# Mutational analysis of a minibinder designed against LptC

The target was the LPS export ABC transporter periplasmic protein LptC from Ignavibacteriae bacterium HGW-Ignavibacteriae-4.

Target sequence: MMLLKKELSKLFIICSLICLNAACQKTEAVKPIATDLNIEKRADQTCYNFDISFIDSSNTKAVLKSKRARIFLDSNKTFLDSGVNVFFYTENGKQTGTLAADNLIIDDITKNMFATSNVVVISDSSKTRLETNKLEWNNENQKIYSNVYVKIISPTETIEGWGLESDEKLTNYKIFKVKGIKQ

Starting binder sequence: MDEEEVAERLAELGFDFDPDTKTVKLKSSDGLEAEVKLTPDGIIKINFPDRELEYRPEDNELDVKRKD

A model of the two together, with the target as the first chain:
């Protein structure tokens, strides 16, 4: 009786998560054969065609797609180092924007994210595009940050500068050092 | 800050300032104008119909806020 209840609870948790085409391989810890000091630190898990949905209150908030994810349990980090695309949604299932980058690091505890190289954010609600090489997502306050060059392209102006703090929709933002503004 | 300094900073940023009307438009635009105010603490507020820009010349910092 108790074992059946326990198995039903596990099945219910699994049914709450929609993961369609994820392929993950658990990487066994391998003792070094005295030769591997020059190789990349081995991940505890490597997933190919990583496709994961972030769900809140039965609504998909985001879908993240990457060719490869490397999961490090000792540091609680997931590295998406073969390109990443993130698709954001409203509670009604309408897409609100996208993020693309070459690399993304996820802190698996905080869910903070750090995107690097060819970072592009598009907001459908503000019709605004952000281009940069470094972007941080803070999950607690739901804001994005950059400490490098940024370019923000909106219907009314293009702003360039260094450093950014913004909401996720690119509707309210601060440029810390402005290079210039044009239409 | 006096009006001449405001005009110089706005020009460096990317605006054409009209001192008679206290308005600006982007140099590369087709003529949307915004009211300009200087606050006592040195912030230049640029008020468009659909957004407000706040420029802090001391820090070279710009805030953009959408009106809705």
């Amino acid at each position: 009786m108790m074992l059946l209840k326990k198995e039903l609870s596990k099945l219910f948790i699994i049914c709450s998560l929609i993961c369609l085409n994820a392929a993950c391989q658990k990487t066994e810890a391998v003792k070094p054969i005295a030769t591997d000091l020059n190789i990349e630190k081995r991940a505890d898990q490597t997933c190919y065609n990583f496709d994961i949905s972030f769900i809140d209150s039965s609504n998909t908030k985001a879908v993240l797609k990457s060719k490869r994810a490397r999961i490090f349990l000792d540091s609680n980090k997931t590295f998406l180092d073969s390109g990443v695309n993130v698709f954001f949604y409203t509670e009604n299932g309408k897409q609100t924007g996208t993020l693309a980058a070459d690399n993304l690091i996820i802190d698996d505890i905080t869910k903070n994210m750090f995107a690097t190289s060819n970072v592009v954010v598009i907001s459908d609600s503000s019709k605004t595009r952000l281009e940069t090489n470094k972007l941080e997502w803070n999950n607690e306050n739901q804001k994005i940050y950059s400490n490098v060059y940024v370019k923000i392209i909106s219907p009314t102006e293009t702003i360039e500068g260094w450093g950014l703090e913004s909401d996720e929709k690119l509707t309210n933002y601060k440029i810390f050092k402005v290079k210039g503004i044009k239409q | 800050m006096d009006e001449e300094e405001v005009a110089e900073r706005l020009a460096e940023l990317g605006f054409d300032f009209d001192p008679d009307t206290k308005t600006v438009k982007l140099k590369s635009s087709d003529g949307l104008e915004a009211e300009v105010k200087l606050t006592p603490d040195g912030i230049i507020k640029i008020n468009f119909p659909d957004r407000e820009l706040e420029y802090r010349p001391e820090d070279n910092e710009l805030d953009v806020k959408r009106k809705d």

All structures and binding effects described here, however plausible, were computed rather than measured.

## 1. Variant D30N/R66Q

The predicted outcome of D30N/R66Q was no real change in binding. Binder loop residue 30 gave up only a marginal contact with target Gln183. In the binder's sixth strand, Gln66 reproduced the arginine's backbone hydrogen bonds to target Thr171 and Asn172 and its packing against Thr171, suggesting that the positive charge was dispensable. The starting design remained the current lead.

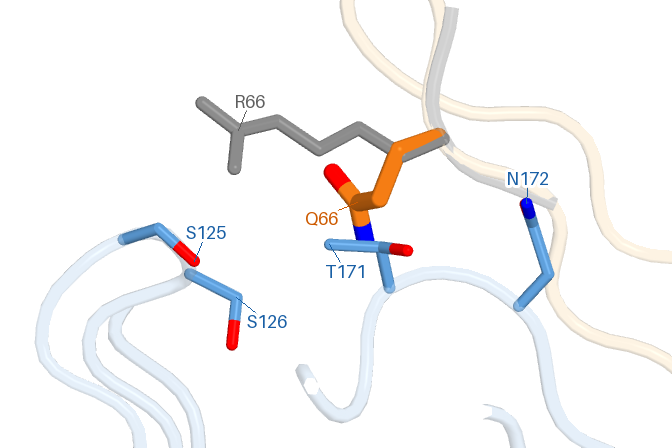
R66Q is shown with the old side chain in gray, the new one in orange, and target Ser125, Ser126, Thr171 and Asn172 in blue. The close-ups each come from a single predicted structure, whose polar contacts are dashed; the description keeps to bonds found in a majority of the models.

## 2. Variant L62W/K65A

For L62W/K65A, computed binding was sharply down. Binder Leu62, in the sixth strand, had rested against target Ile159, Val178 and Ile181. Tryptophan kept the backbone bond to target Ile175 and hydrogen-bonded to Glu157, but left Val178, while binder Leu13 and Leu26 also lost hydrophobic contacts. The indole may have been too bulky for this patch. Binder residue 65 was peripheral before and after, although its effect was not isolated. Neither mutation was kept.

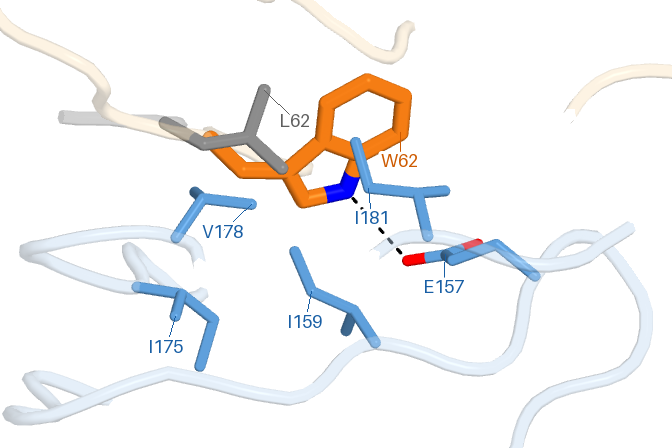
L62W is shown with target Glu157, Ile159, Ile175, Val178 and Ile181.

## 3. Variant F15M/R51F/D63S

Next came F15M/R51F/D63S, which was predicted to worsen binding. Arg51, in the binder's fifth strand, had formed a salt bridge with target Glu157 and a hydrogen bond with Thr156. Phenylalanine could supply neither, a plausible cost even though binder Arg66 now paired with Glu157. Binder Met15 still touched target Ile181, whereas Ser63 largely withdrew from target Lys174. The variant was discarded.

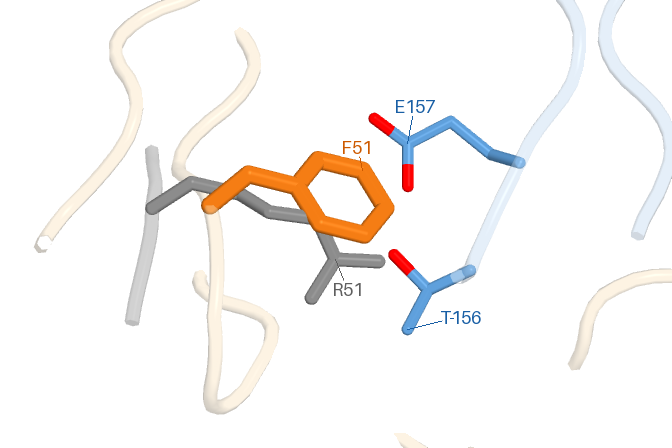
R51F is shown beside target Thr156 and Glu157.

## 4. Variant L13P/S28M/R51Q

Relative to the current lead, L13P/S28M/R51Q gave a far poorer predicted binder and was dropped. The complex could not be modelled reliably, so no new contacts could explain the result. Binder Leu13, in the first helix, had made a backbone bond to target Ile181, and proline may have distorted this segment. The other mutations put at risk the bond from binder Ser28 to target Gln183 and removed the charge facing target Glu157.

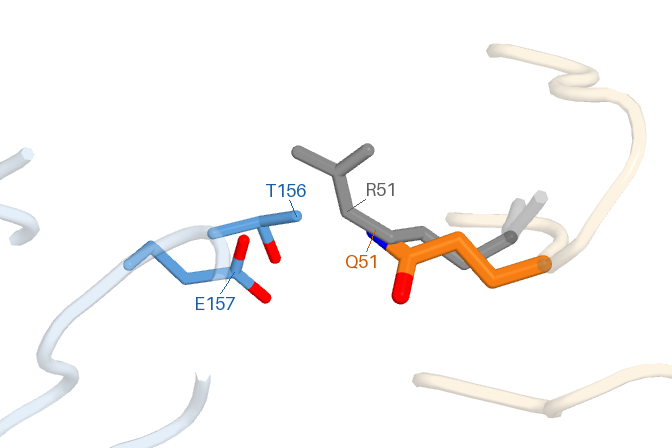
R51Q is shown with target Thr156 and Glu157.

## 5. Variant V64D/R66A

The V64D/R66A mutations severely compromised predicted affinity. Like the valine before it, binder Asp64 paired with the backbone of target Tyr173 and packed against that residue, but it brought a negative charge close to target Glu157. Repulsion may have outweighed its new hydrogen bond to Tyr173. Binder Ala66 also lost the packing and backbone pairing with target Thr171. The starting design was retained.

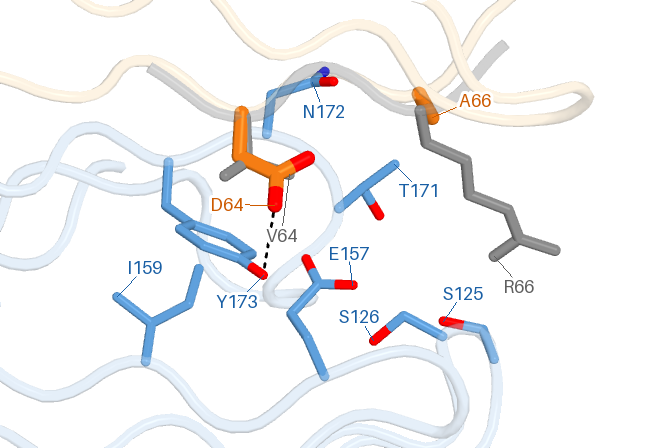
V64D/R66A is shown with nearby target residues, including Glu157, Thr171, Asn172 and Tyr173.

## 6. Variant L32E/N60D/R66I

The modelled outcome of L32E/N60D/R66I was a gain in binding. Binder Ile66 lost the bond to target Asn172 but stayed paired with and packed against Thr171, and its β-branched side chain may have favored the strand conformation. Binder Asp60 kept only its backbone pairing with target Val178 and still lay against Lys177, where a negative charge could be helpful. In the binder, Glu32 only grazed target Thr156, and Ser29 gained a hydrogen bond to target Gln183. No mutation could be credited alone, and all three passed into the current lead.

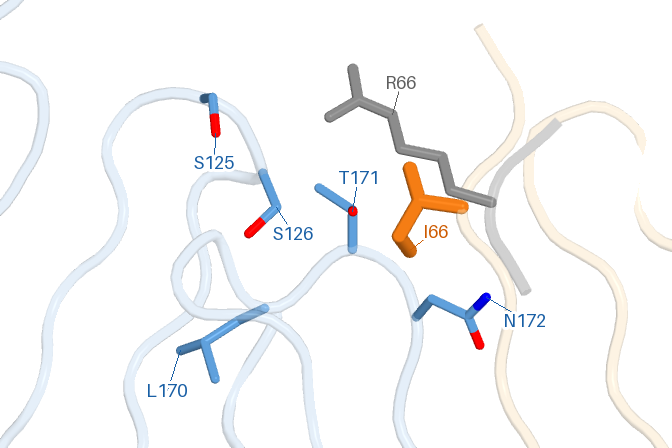
R66I is shown with target Ser125, Ser126, Leu170, Thr171 and Asn172.

## 7. Variant R51L/L62F

With R51L/L62F, predicted binding fell steeply. No dependable bound structure emerged, leaving only the earlier contacts as a guide. Leucine at binder position 51 could not form the salt bridge to target Glu157, and Phe62 may have crowded the patch around target Ile159. The current lead was unchanged.

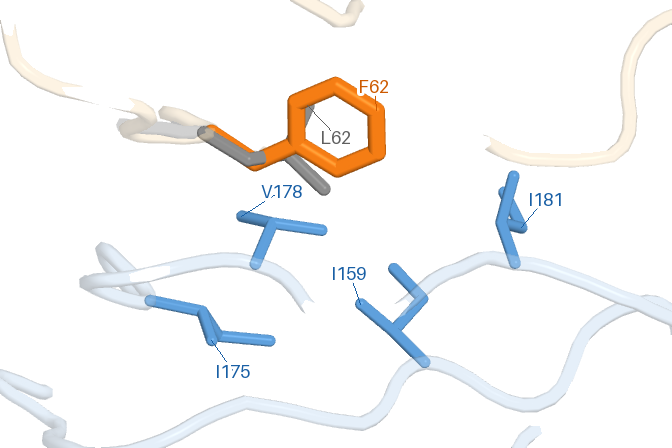
L62F is shown with target Ile159, Ile175, Val178 and Ile181.

## 8. Variant L26S/R51H/D59W

The next variant was L26S/R51H/D59W, which weakened computed binding. In the binder's second strand, Ser26 gave up the leucine's packing against target Ile181 and Gln183, and the adjacent loop lost its hydrogen bonds to Gln183. Binder His51 hydrogen-bonded to target Glu157 without forming a salt bridge, while loop residue 59 stayed at the margin. Reduced packing and the missing charge pair probably both contributed. The variant was not kept.

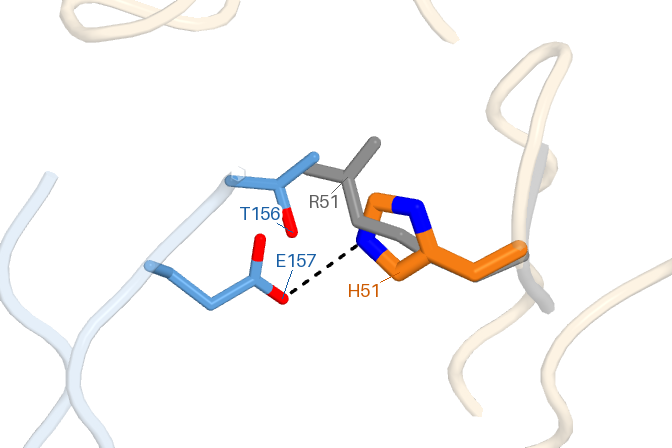
R51H is shown next to target Thr156 and Glu157.

## 9. Variant L26E/S28G/R51A

Compared with the current lead, L26E/S28G/R51A was expected to be a much poorer binder. Binder Glu26 lost contact with target Ile181 and placed a negative charge near Glu157, just as Ala51 removed that residue's positive partner. Binder Gly28 lacked the serine's hydrogen bond to the backbone of target Gln183. As in variant 5, an acidic group near target Glu157 appeared unfavorable, and the mutations were discarded.

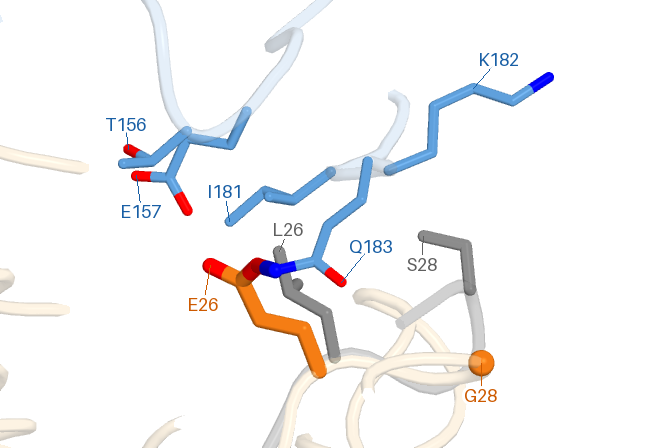
L26E/S28G is shown with target Thr156, Glu157, Ile181, Lys182 and Gln183.

## 10. Variant R51K/L62F/K65Q

The R51K/L62F/K65Q mutations greatly reduced modelled affinity and were not adopted. The contacts explained little of this. Binder Lys51 preserved the polar bonds to target Thr156 and Glu157, Phe62 kept the leucine's partners, and Gln65 added a hydrogen bond to target Asn172. Binder Leu13 did lose its packing against target Ile181, hinting that the larger ring at position 62 displaced its neighbors.

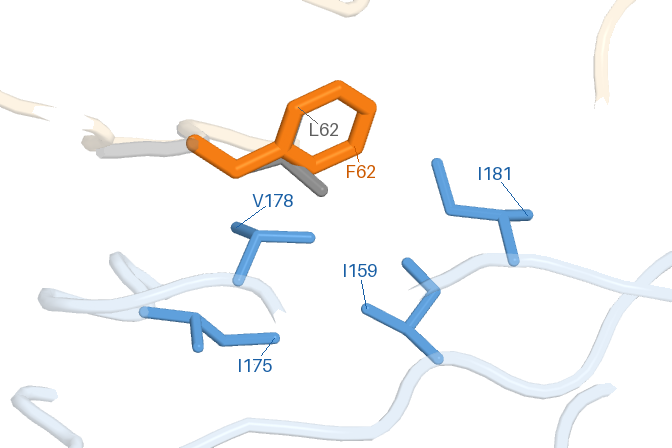
L62F is shown alongside target Ile159, Ile175, Val178 and Ile181.

## 11. Variant L13I/L53F

The computed outcome of L13I/L53F was a gain in binding. In the binder's fifth strand, Leu53 had scarcely reached target Glu157 and Ile181, whereas phenylalanine packed against both. Binder Ile13 retained the backbone bond to target Ile181 but lost the packing against Val178 and Ile181, and binder Arg51 kept its salt bridge to Glu157 without packing against it. The new ring may have filled spare room at the interface, although neither mutation was tested alone. This variant became the current lead.

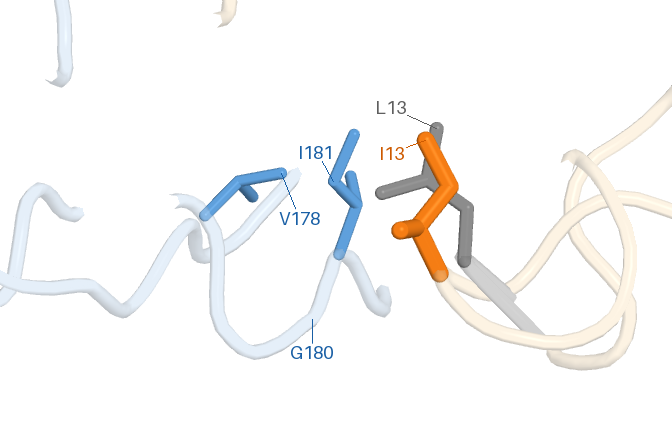
L13I is shown with target Val178, Gly180 and Ile181.

## 12. Variant E8K/D20N/I66L

For E8K/D20N/I66L, predicted binding was flat. Binder positions 8, in the first helix, and 20, in a loop, had no persistent target contact before or after. Binder Leu66 maintained the interactions with target Thr171 and also reached Ser126, with no evident benefit. The mutations were not carried forward.

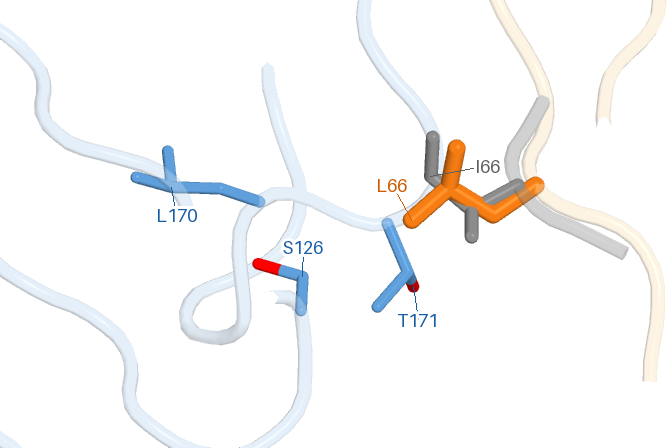
I66L is shown with target Ser126, Leu170 and Thr171.

## 13. Variant E61D/I66L

There followed E61D/I66L, which left modelled binding essentially alone. In the binder's sixth strand, the shorter Asp61 stopped packing against target Lys174 but retained the salt bridge, suggesting that side-chain length mattered little. Binder Leu66 again reached target Ser126. The current lead stood.

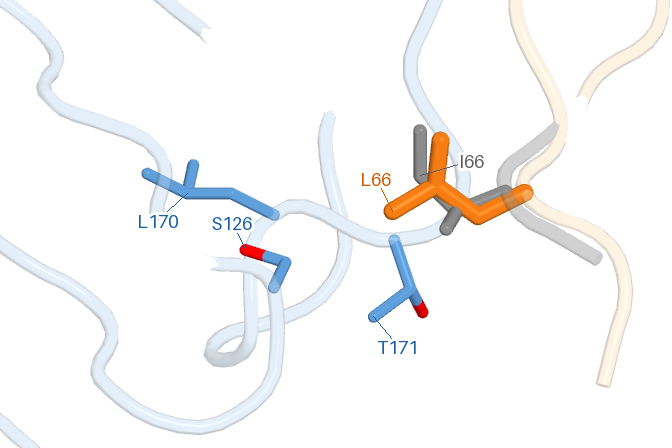
I66L is shown beside target Ser126, Leu170 and Thr171.

## 14. Variant E61D/D63T

Relative to the current lead, E61D/D63T gave a roughly equivalent predicted binder and was not adopted. Binder Asp61 held the salt bridge to target Lys174 and packed against both Lys174 and Phe176. Binder Thr63 only brushed Lys174, against which the aspartate had rested. One acidic partner therefore seemed sufficient for this lysine.

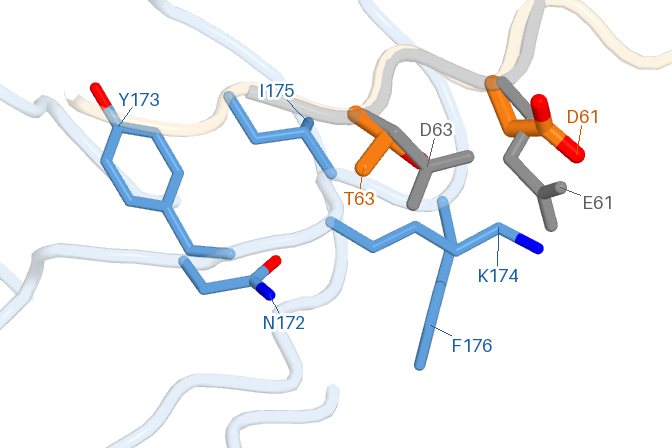
E61D/D63T is shown with target residues Asn172 through Phe176.

## 15. Variant R51V/D63G

The R51V/D63G mutations compromised predicted affinity. Binder Val51 lost the hydrogen bond to target Thr156 and the salt bridge to Glu157, while Gly63 lost the packing against target Lys174. Because variant 14 had tolerated the latter loss, removal of the arginine was the likelier cause, though glycine may also have loosened the strand. The variant was dropped.

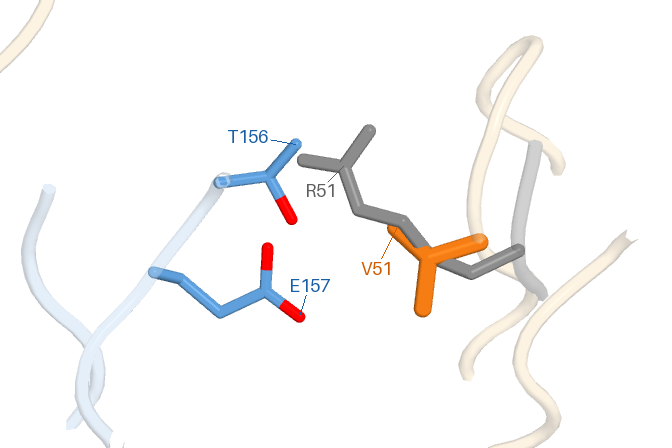
R51V is shown with target Thr156 and Glu157.

## 16. Variant D30N/E61D/D63T

The expected outcome of D30N/E61D/D63T was no appreciable change in binding. Binder Asp61 again paired with target Lys174, and Thr63 again made only glancing contacts. Binder residue 30, previously without a stable contact, approached target Gln183, apparently too lightly to matter. The current lead was retained.

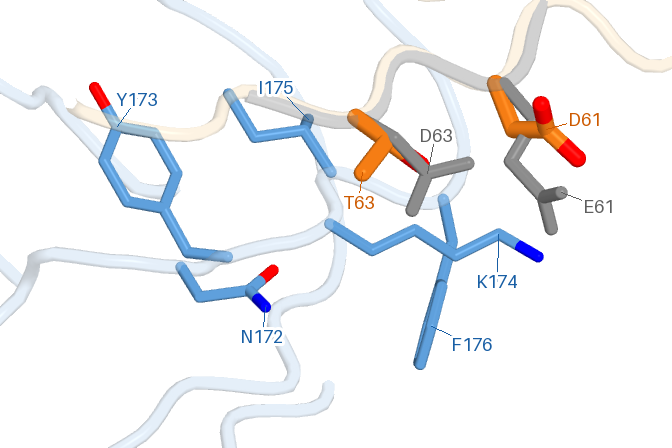
E61D/D63T is shown beside target Asn172, Tyr173, Lys174, Ile175 and Phe176.

## Final design and target preferences

The best design overall was variant 11, which carried L13I/L32E/L53F/N60D/R66I. Its interface was modelled with confidence, and it was predicted to bind better than the starting design.

Final binder sequence: MDEEEVAERLAEIGFDFDPDTKTVKLKSSDGEEAEVKLTPDGIIKINFPDREFEYRPEDDELDVKIKD

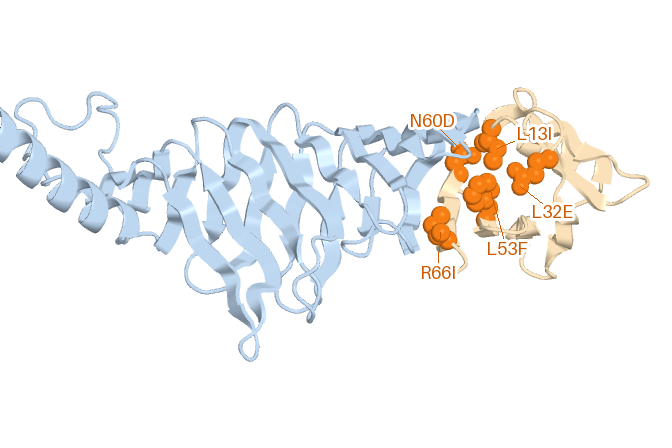
The final complex is shown with the target in pale blue, the binder in pale orange, and side chains that differ from the start as orange spheres.

The predictions favored a binder strand paired with the target backbone, joining binder positions 60, 62, 64 and 66 to target Val178, Ile175, Tyr173 and Thr171, respectively. Aspartate suited position 60, leucine 62, valine 64, and isoleucine or leucine 66. The target's hydrophobic patch of Ile159, Val178 and Ile181 was best covered by binder Leu62 together with Phe15, Leu26, Phe53 and Tyr55. Nearby, the backbone of binder Ile13 held target Ile181, and binder Ser28 bonded to target Gln183.

Around this core, the predictions favored complementary charges: arginine at binder position 51 for target Thr156 and Glu157, and either acidic residue at position 61 for target Lys174. Binder positions 8, 20 and 30 tolerated the mutations tried, and position 63 accepted threonine.

The predictions disfavored every variant that replaced binder Arg51, even with lysine, or that put an aromatic residue at position 62, an acid near target Glu157 at position 26 or 64, serine at 26, or proline at 13. Because these mutations always came with others, their individual effects remained inferences.